Researcher: The target is a nucleotide-diphospho-sugar transferase domain-containing protein from Burkholderiales.

Target sequence: MNTPPPKRPRSLMIATPIMDGLLDYRHVAALMGSADLLRRHGVRYTIAYEIGNSLIADARNRLVARFLAEDWDDLLFIDADIAWQPESLLRLLAWDVPFVAATYPRKSATPRFAIEFGPTITRVGELFVASRVGTGFMRLRRDALQRLAAAHPELRLRDSNDPPNPHYMALFDTGVHEGQYVGEDFLFCDRWRALGGQVLVDADIPLQHIGTRVWEGRLADFLQPNRGAAA

Starting minibinder: GYLTSEEFAKVFKEAFDEVIDEVRRRYGSKGEDKFRRAISKALIKFLEKLGDYDFSDFNPEELKKIFLAIFYEAAEIFEQQQ

Folding the sequences together gives this model.
Amino acid sequence: MNTPPPKRPRSLMIATPIMDGLLDYRHVAALMGSADLLRRHGVRYTIAYEIGNSLIADARNRLVARFLAEDWDDLLFIDADIAWQPESLLRLLAWDVPFVAATYPRKSATPRFAIEFGPTITRVGELFVASRVGTGFMRLRRDALQRLAAAHPELRLRDSNDPPNPHYMALFDTGVHEGQYVGEDFLFCDRWRALGGQVLVDADIPLQHIGTRVWEGRLADFLQPNRGAAA
Amino acid sequence: GYLTSEEFAKVFKEAFDEVIDEVRRRYGSKGEDKFRRAISKALIKFLEKLGDYDFSDFNPEELKKIFLAIFYEAAEIFEQQQ
């Protein structure tokens, strides 16, 4: 796969919220392969995790706050249950736009992707214009996040950490939008579009969305450990 | 030469499966779950410092040894904390 050469190397924070503290080997392998390619292309990068936060929206807010407090050009959200081809990461980085993502199949019986389009599907060059997209593989330029933060001073959060991060804001939040309950990723997209931003999607990037194990049981078996047929 | 993304994934999987199979045999599925968490903690620490390393010059056997060392160190810590 050919990616367009970058006009100049942009630095990158790869950011992953980890709710349950588990990593899939395919995610790790994709990340290591990506790190090798980034190094070979002279791209300065860091890998940032937010671990054990019970609220995924807040984990993302913490990662954005870290990004804004540090000196990186782009933030790339990658969910811990996503795997990708390392070349796809470079491809996503190469787009000269403030907001670009790739999407993935949802974990459901029906084949649906984590994306919503408007009434008409339109394009900007090779990129599709979406209304909303999941955060599982989403690249944000620094100026996009700065614009969002500047537009929403009311979302500033008190940070009890020491030292406090002045960039801690609820840019990812669940809420009500036009009478509908909206998740944190989709509300973030709505905020971006409200500023006149475009949610751009590279439809040609393949992603793996990795399922978790099924923990199953019935209480009767747990209360009667030796029951072959009793519970 | 250098390793492709597929070779990284293959080497990682081989090392991971070898260790997880041994843990499953010794400690069952409950022990496997606890060990996967220990491995993930060790991997997160390693991955956060990945930019300090250059693995492109490693052959697959050298890379596998590094992964196995990480995984067995996690296993050692896990066993000491039981």

Modeller: Every structure and binding outcome here is computed rather than measured.

Researcher: The first trial is Y53L, in a binder loop where Tyr53 grazes the target's Arg39. Does it damage binding?

Modeller: It doesn't; predicted binding improves, and this becomes the running best. Leu53 has no steady target contact, so any benefit may be indirect: the binder's Ala9 and Phe58 now reach the target's Tyr25 and Met32, respectively, while some other packing disappears.

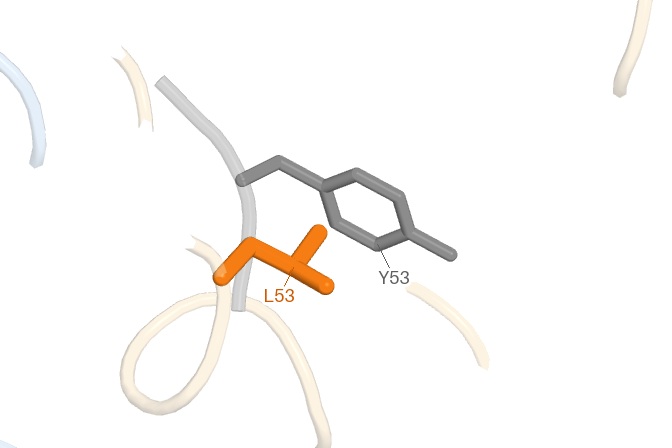
Y53L, with no target residue close enough to draw; close-ups show old side chains in gray, new ones in orange and target residues in blue. Throughout, dashed lines are the polar contacts of just the one model drawn; the discussion ignores those that don't recur across predictions.

Researcher: Ile44, on the binder's second helix, packs against the target's Ile18, Leu23, Tyr49 and Ile51. Can you tell me whether I44F harms the interface?

Modeller: Yes, predicted binding suffers badly. No reliable bound arrangement emerges, perhaps because the ring is too bulky for this hydrophobic cluster.

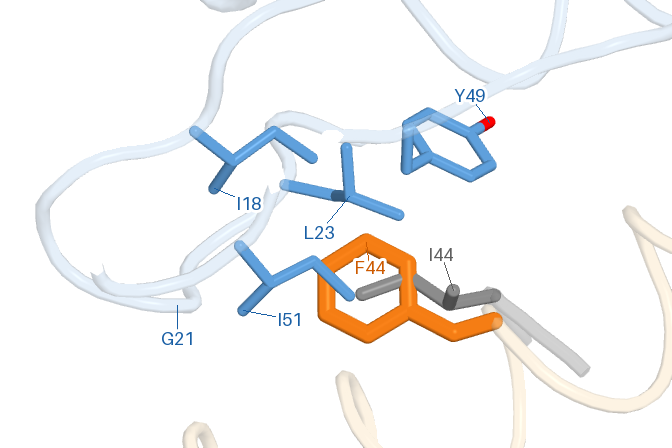
I44F with the target's Ile18, Gly21, Leu23, Tyr49 and Ile51.

Researcher: How would R37I change the interaction? The binder's Arg37 hydrogen-bonds to the backbone of the target's Asp20 and rests on its Leu22.

Modeller: It likely wouldn't change it, so Arg37 stays. Isoleucine loses the hydrogen bond and only brushes Leu22, suggesting these contacts contribute little.

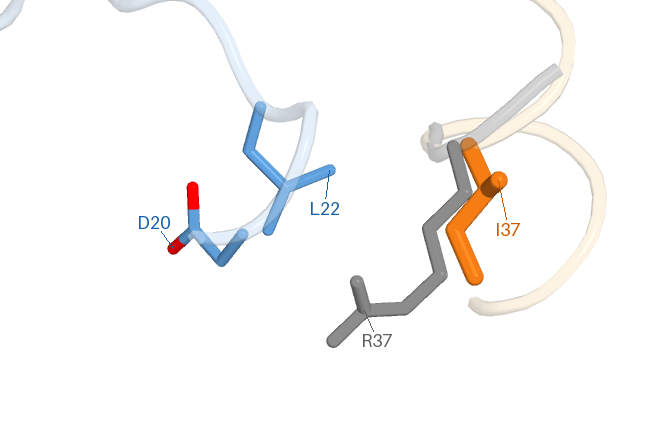
R37I with the target's Asp20 and Leu22.

Researcher: Leu47, on the binder's second helix, meets the target's Leu31, Ile47 and Tyr49. Does L47H damage binding?

Modeller: It does; predicted binding falls sharply, and the complex cannot be modelled with confidence. A polar ring probably suits this greasy patch poorly.

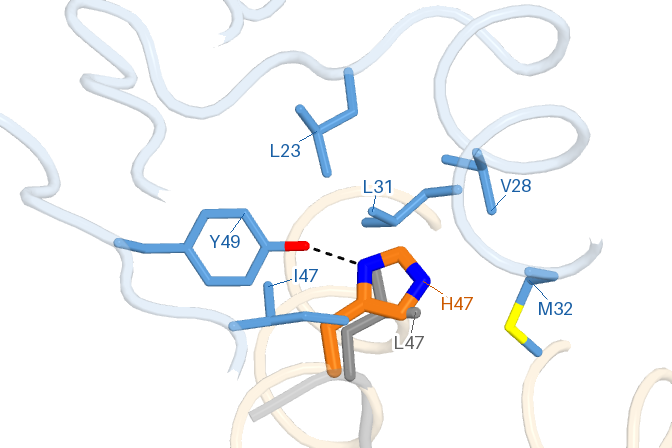
L47H with the target's Leu23, Val28, Leu31, Met32, Ile47 and Tyr49.

Researcher: Does L3E harm the interface? The binder's Leu3 sits in a loop without lasting target contact.

Modeller: No, binding likely holds, and the running best is unchanged. Glu3 also stays off the target, which may explain the tolerance, although some packing elsewhere is lost.

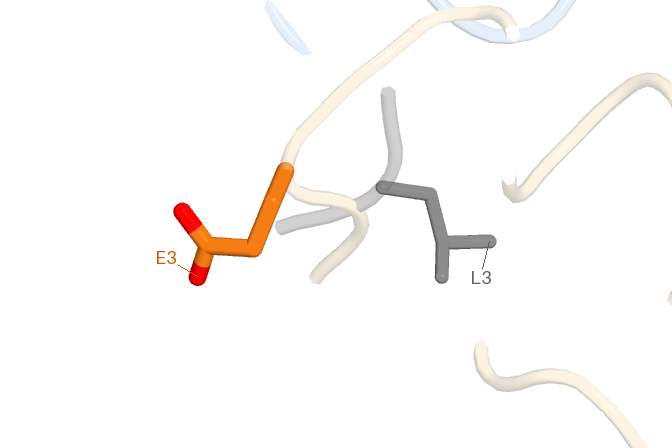
L3E, with no target residue close enough to draw.

Researcher: How would I44L change things, where the binder's Ile44 meets the target's Ile18, Leu23, Tyr49 and Ile51?

Modeller: It would greatly weaken predicted binding. Leucine touches the same residues, but the binder's Arg37, Leu47 and Glu48 each lose some packing. Together with the phenylalanine result, this suggests the site needs isoleucine's particular shape as well as its hydrophobicity.

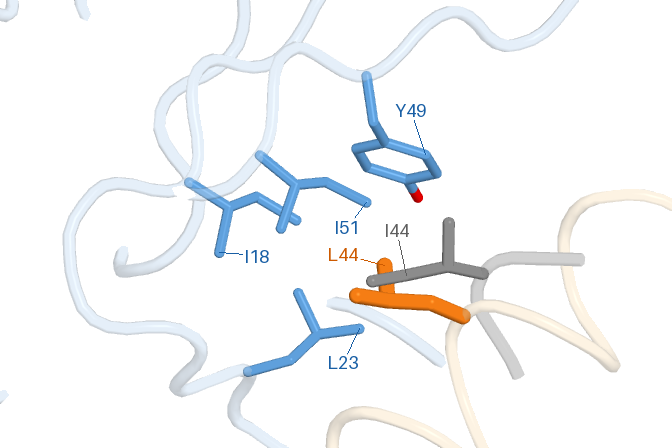
I44L with the target's Ile18, Leu23, Tyr49 and Ile51.

Researcher: Leu50, late in the binder's second helix, lies against the target's Met32, Ala35 and Ile47, with a backbone hydrogen bond to its Tyr45. Does L50F damage binding?

Modeller: It does; predicted binding suffers severely. The binder has no convincing placement, possibly because the ring overfills the space.

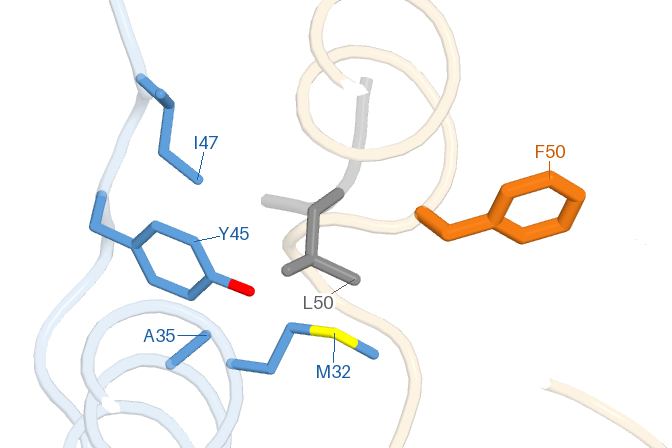
L50F with the target's Met32, Ala35, Tyr45 and Ile47.

Researcher: The binder's neighbouring Gly51 skims the target's Tyr45. Does G51D harm the interface?

Modeller: Yes, binding likely suffers, so glycine stays. Asp51 packs on Tyr45, but a charged side chain may be awkward here, or the helix end may need glycine's flexibility.

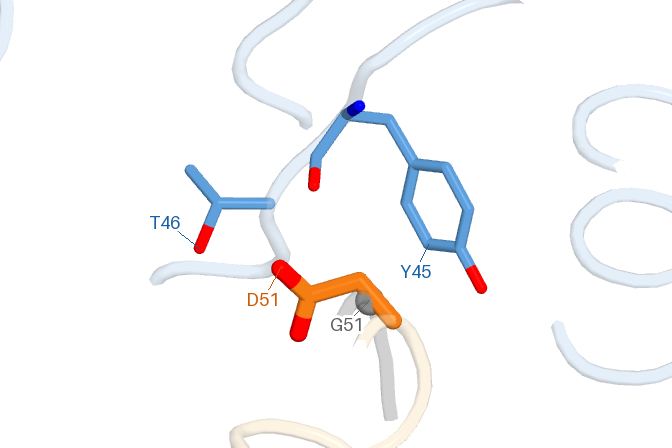
G51D with the target's Tyr45 and Thr46.

Researcher: How would L50T change the interaction, given that the binder's Leu50 covers the target's Met32, Ala35 and Ile47?

Modeller: It would weaken it, by prediction. Thr50 hydrogen-bonds to the target's Tyr45, and through the backbone to its Arg39, but loses leucine's packing. Those bonds apparently cannot replace a well-fitted hydrophobic side chain.

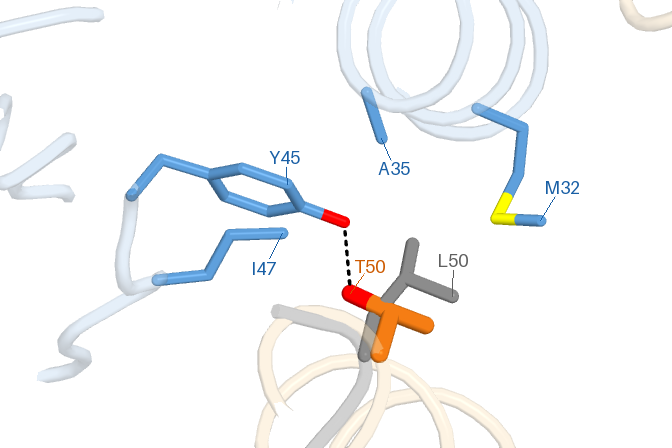
L50T with the target's Met32, Ala35, Tyr45 and Ile47.

Researcher: Arg36, on the binder's second helix, only just reaches the target's Leu22. Does R36Q damage binding?

Modeller: It doesn't; predicted binding is stable, and the running best stands. Glutamine makes the same glancing contact, so the charge seems unimportant.

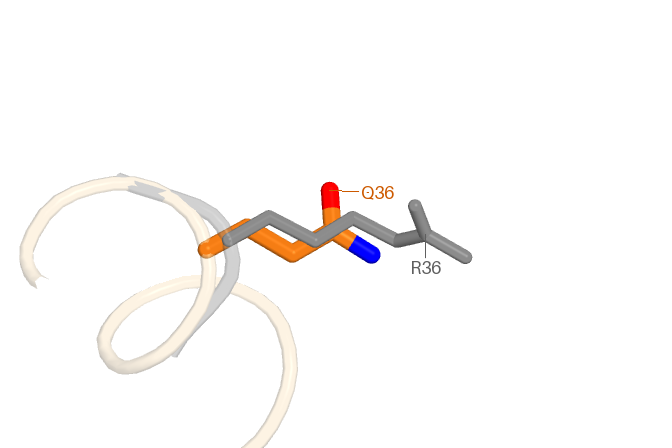
R36Q, with no target residue close enough to draw.

Researcher: Does L47E harm the interface, where the binder's Leu47 sits against the target's Leu31, Ile47 and Tyr49?

Modeller: Yes, predicted binding drops steeply, with no dependable model of the complex. Burying a charge is costly and, as with histidine, the patch seems to resist polar groups.

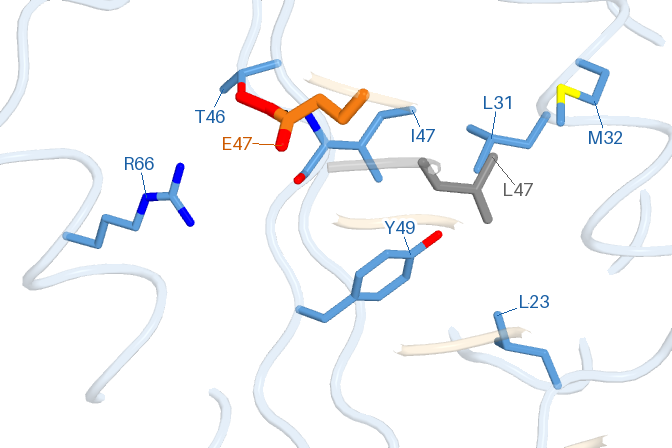
L47E with the target's Leu23, Leu31, Met32, Thr46, Ile47, Tyr49 and Arg66.

Researcher: Phe8, on the binder's first helix, rests on the target's Ala29, Met32 and Gly33. How would F8Y change the interaction?

Modeller: It would strengthen predicted binding, giving a new running best. Tyr8 keeps that packing and also hydrogen-bonds to the target's Asp36. The gain plausibly comes from the hydroxyl finding a partner while the ring keeps its place.

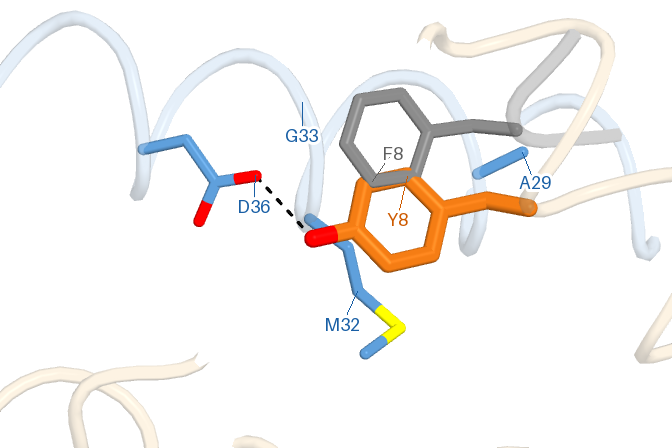
F8Y with the target's Ala29, Met32, Gly33 and Asp36.

Researcher: One helical turn along, the binder's Phe12 touches the target's Tyr25 and Val28. Does F12H damage binding?

Modeller: It doesn't; predicted binding improves, and the swap joins the running best. His12 keeps both contacts, and the binder's Lys13 now packs on Tyr25. A smaller, more polar ring may let the helix settle there, though the contacts don't establish that.

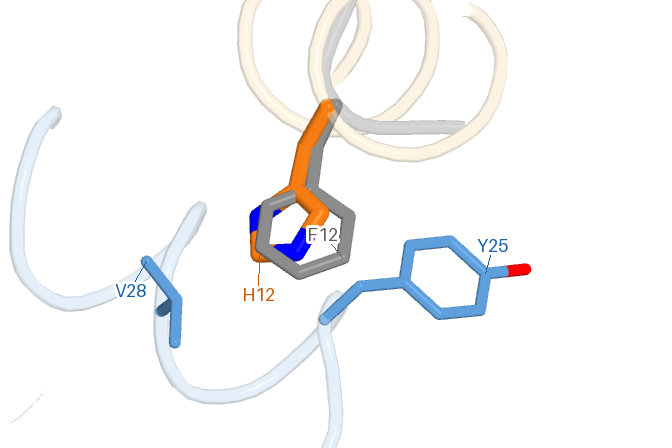
F12H with the target's Tyr25 and Val28.

Researcher: Pro60, in the binder's third helix, has no persistent target contact. Does P60F harm the interface?

Modeller: Yes, predicted binding suffers greatly. Phe60 stays off the target too, yet the binder's Tyr8, Lys13 and Phe67 lose packing on the target's Asp36, Tyr25 and Met32, respectively. Proline may help set the binder's own shape.

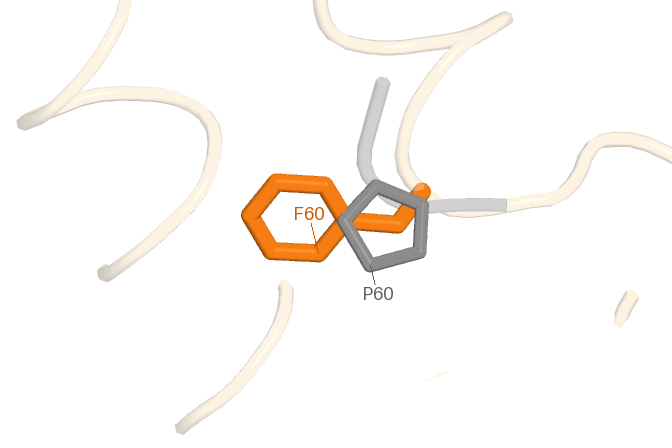
P60F, with no target residue close enough to draw.

Researcher: The binder's Lys13 leans on the target's Tyr25. How would K13R change the interaction?

Modeller: It likely wouldn't change it, so lysine stays. Arg13 keeps the contact, probably because it is also long, flexible and positively charged.

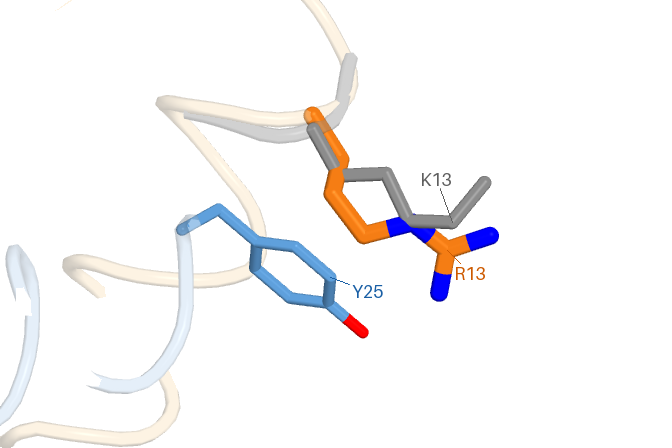
K13R with the target's Tyr25.

Researcher: Does K13F damage binding, at that same contact between the binder's Lys13 and the target's Tyr25?

Modeller: It does; predicted binding suffers. Phe13 scarcely reaches Tyr25, suggesting that a flexible, positive chain lies against this ring better than a rigid aromatic does.

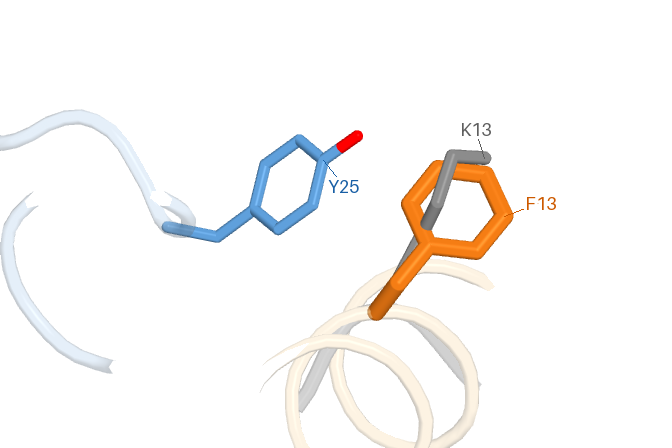
K13F with the target's Tyr25.

Researcher: Which design is best overall?

Modeller: The one carrying Y53L, F8Y and F12H. Its predicted binding is far better than the start's, and its interface is modelled with confidence.

Final sequence: GYLTSEEYAKVHKEAFDEVIDEVRRRYGSKGEDKFRRAISKALIKFLEKLGDLDFSDFNPEELKKIFLAIFYEAAEIFEQQQ

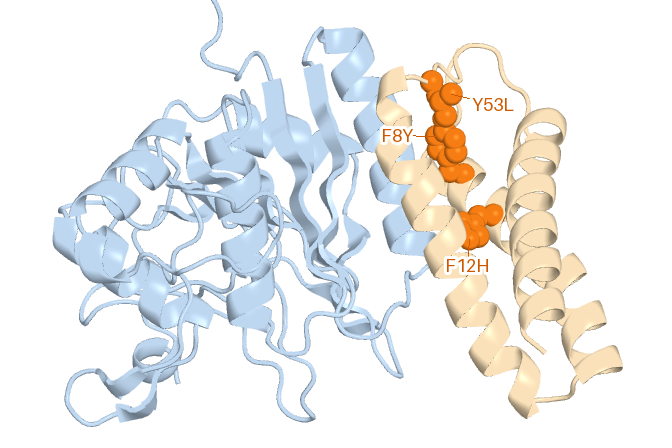
The final complex, with the target pale blue, the binder pale orange and side chains that differ from the start as orange spheres.

Researcher: What does this target want from a binder?

Modeller: The predictions favor closely fitted aliphatic side chains on the binder's second helix: Ile44 against the target's Ile18, Leu23, Tyr49 and Ile51; Leu47 against its Val28, Leu31 and Tyr49; and Leu50 against its Met32, Ala35 and Ile47. On the first helix, they favor Tyr8 bonding to the target's Asp36, with His12 and either lysine or arginine at 13 beside the target's Tyr25.

They also favor the binder's Gly51, Leu53 and Pro60, perhaps for shape, while its positions 3, 36 and 37 tolerate the swaps tried. They argue against phenylalanine at binder positions 13, 44, 50 and 60, polar side chains at 47 and 50, aspartate at 51, and even leucine at 44.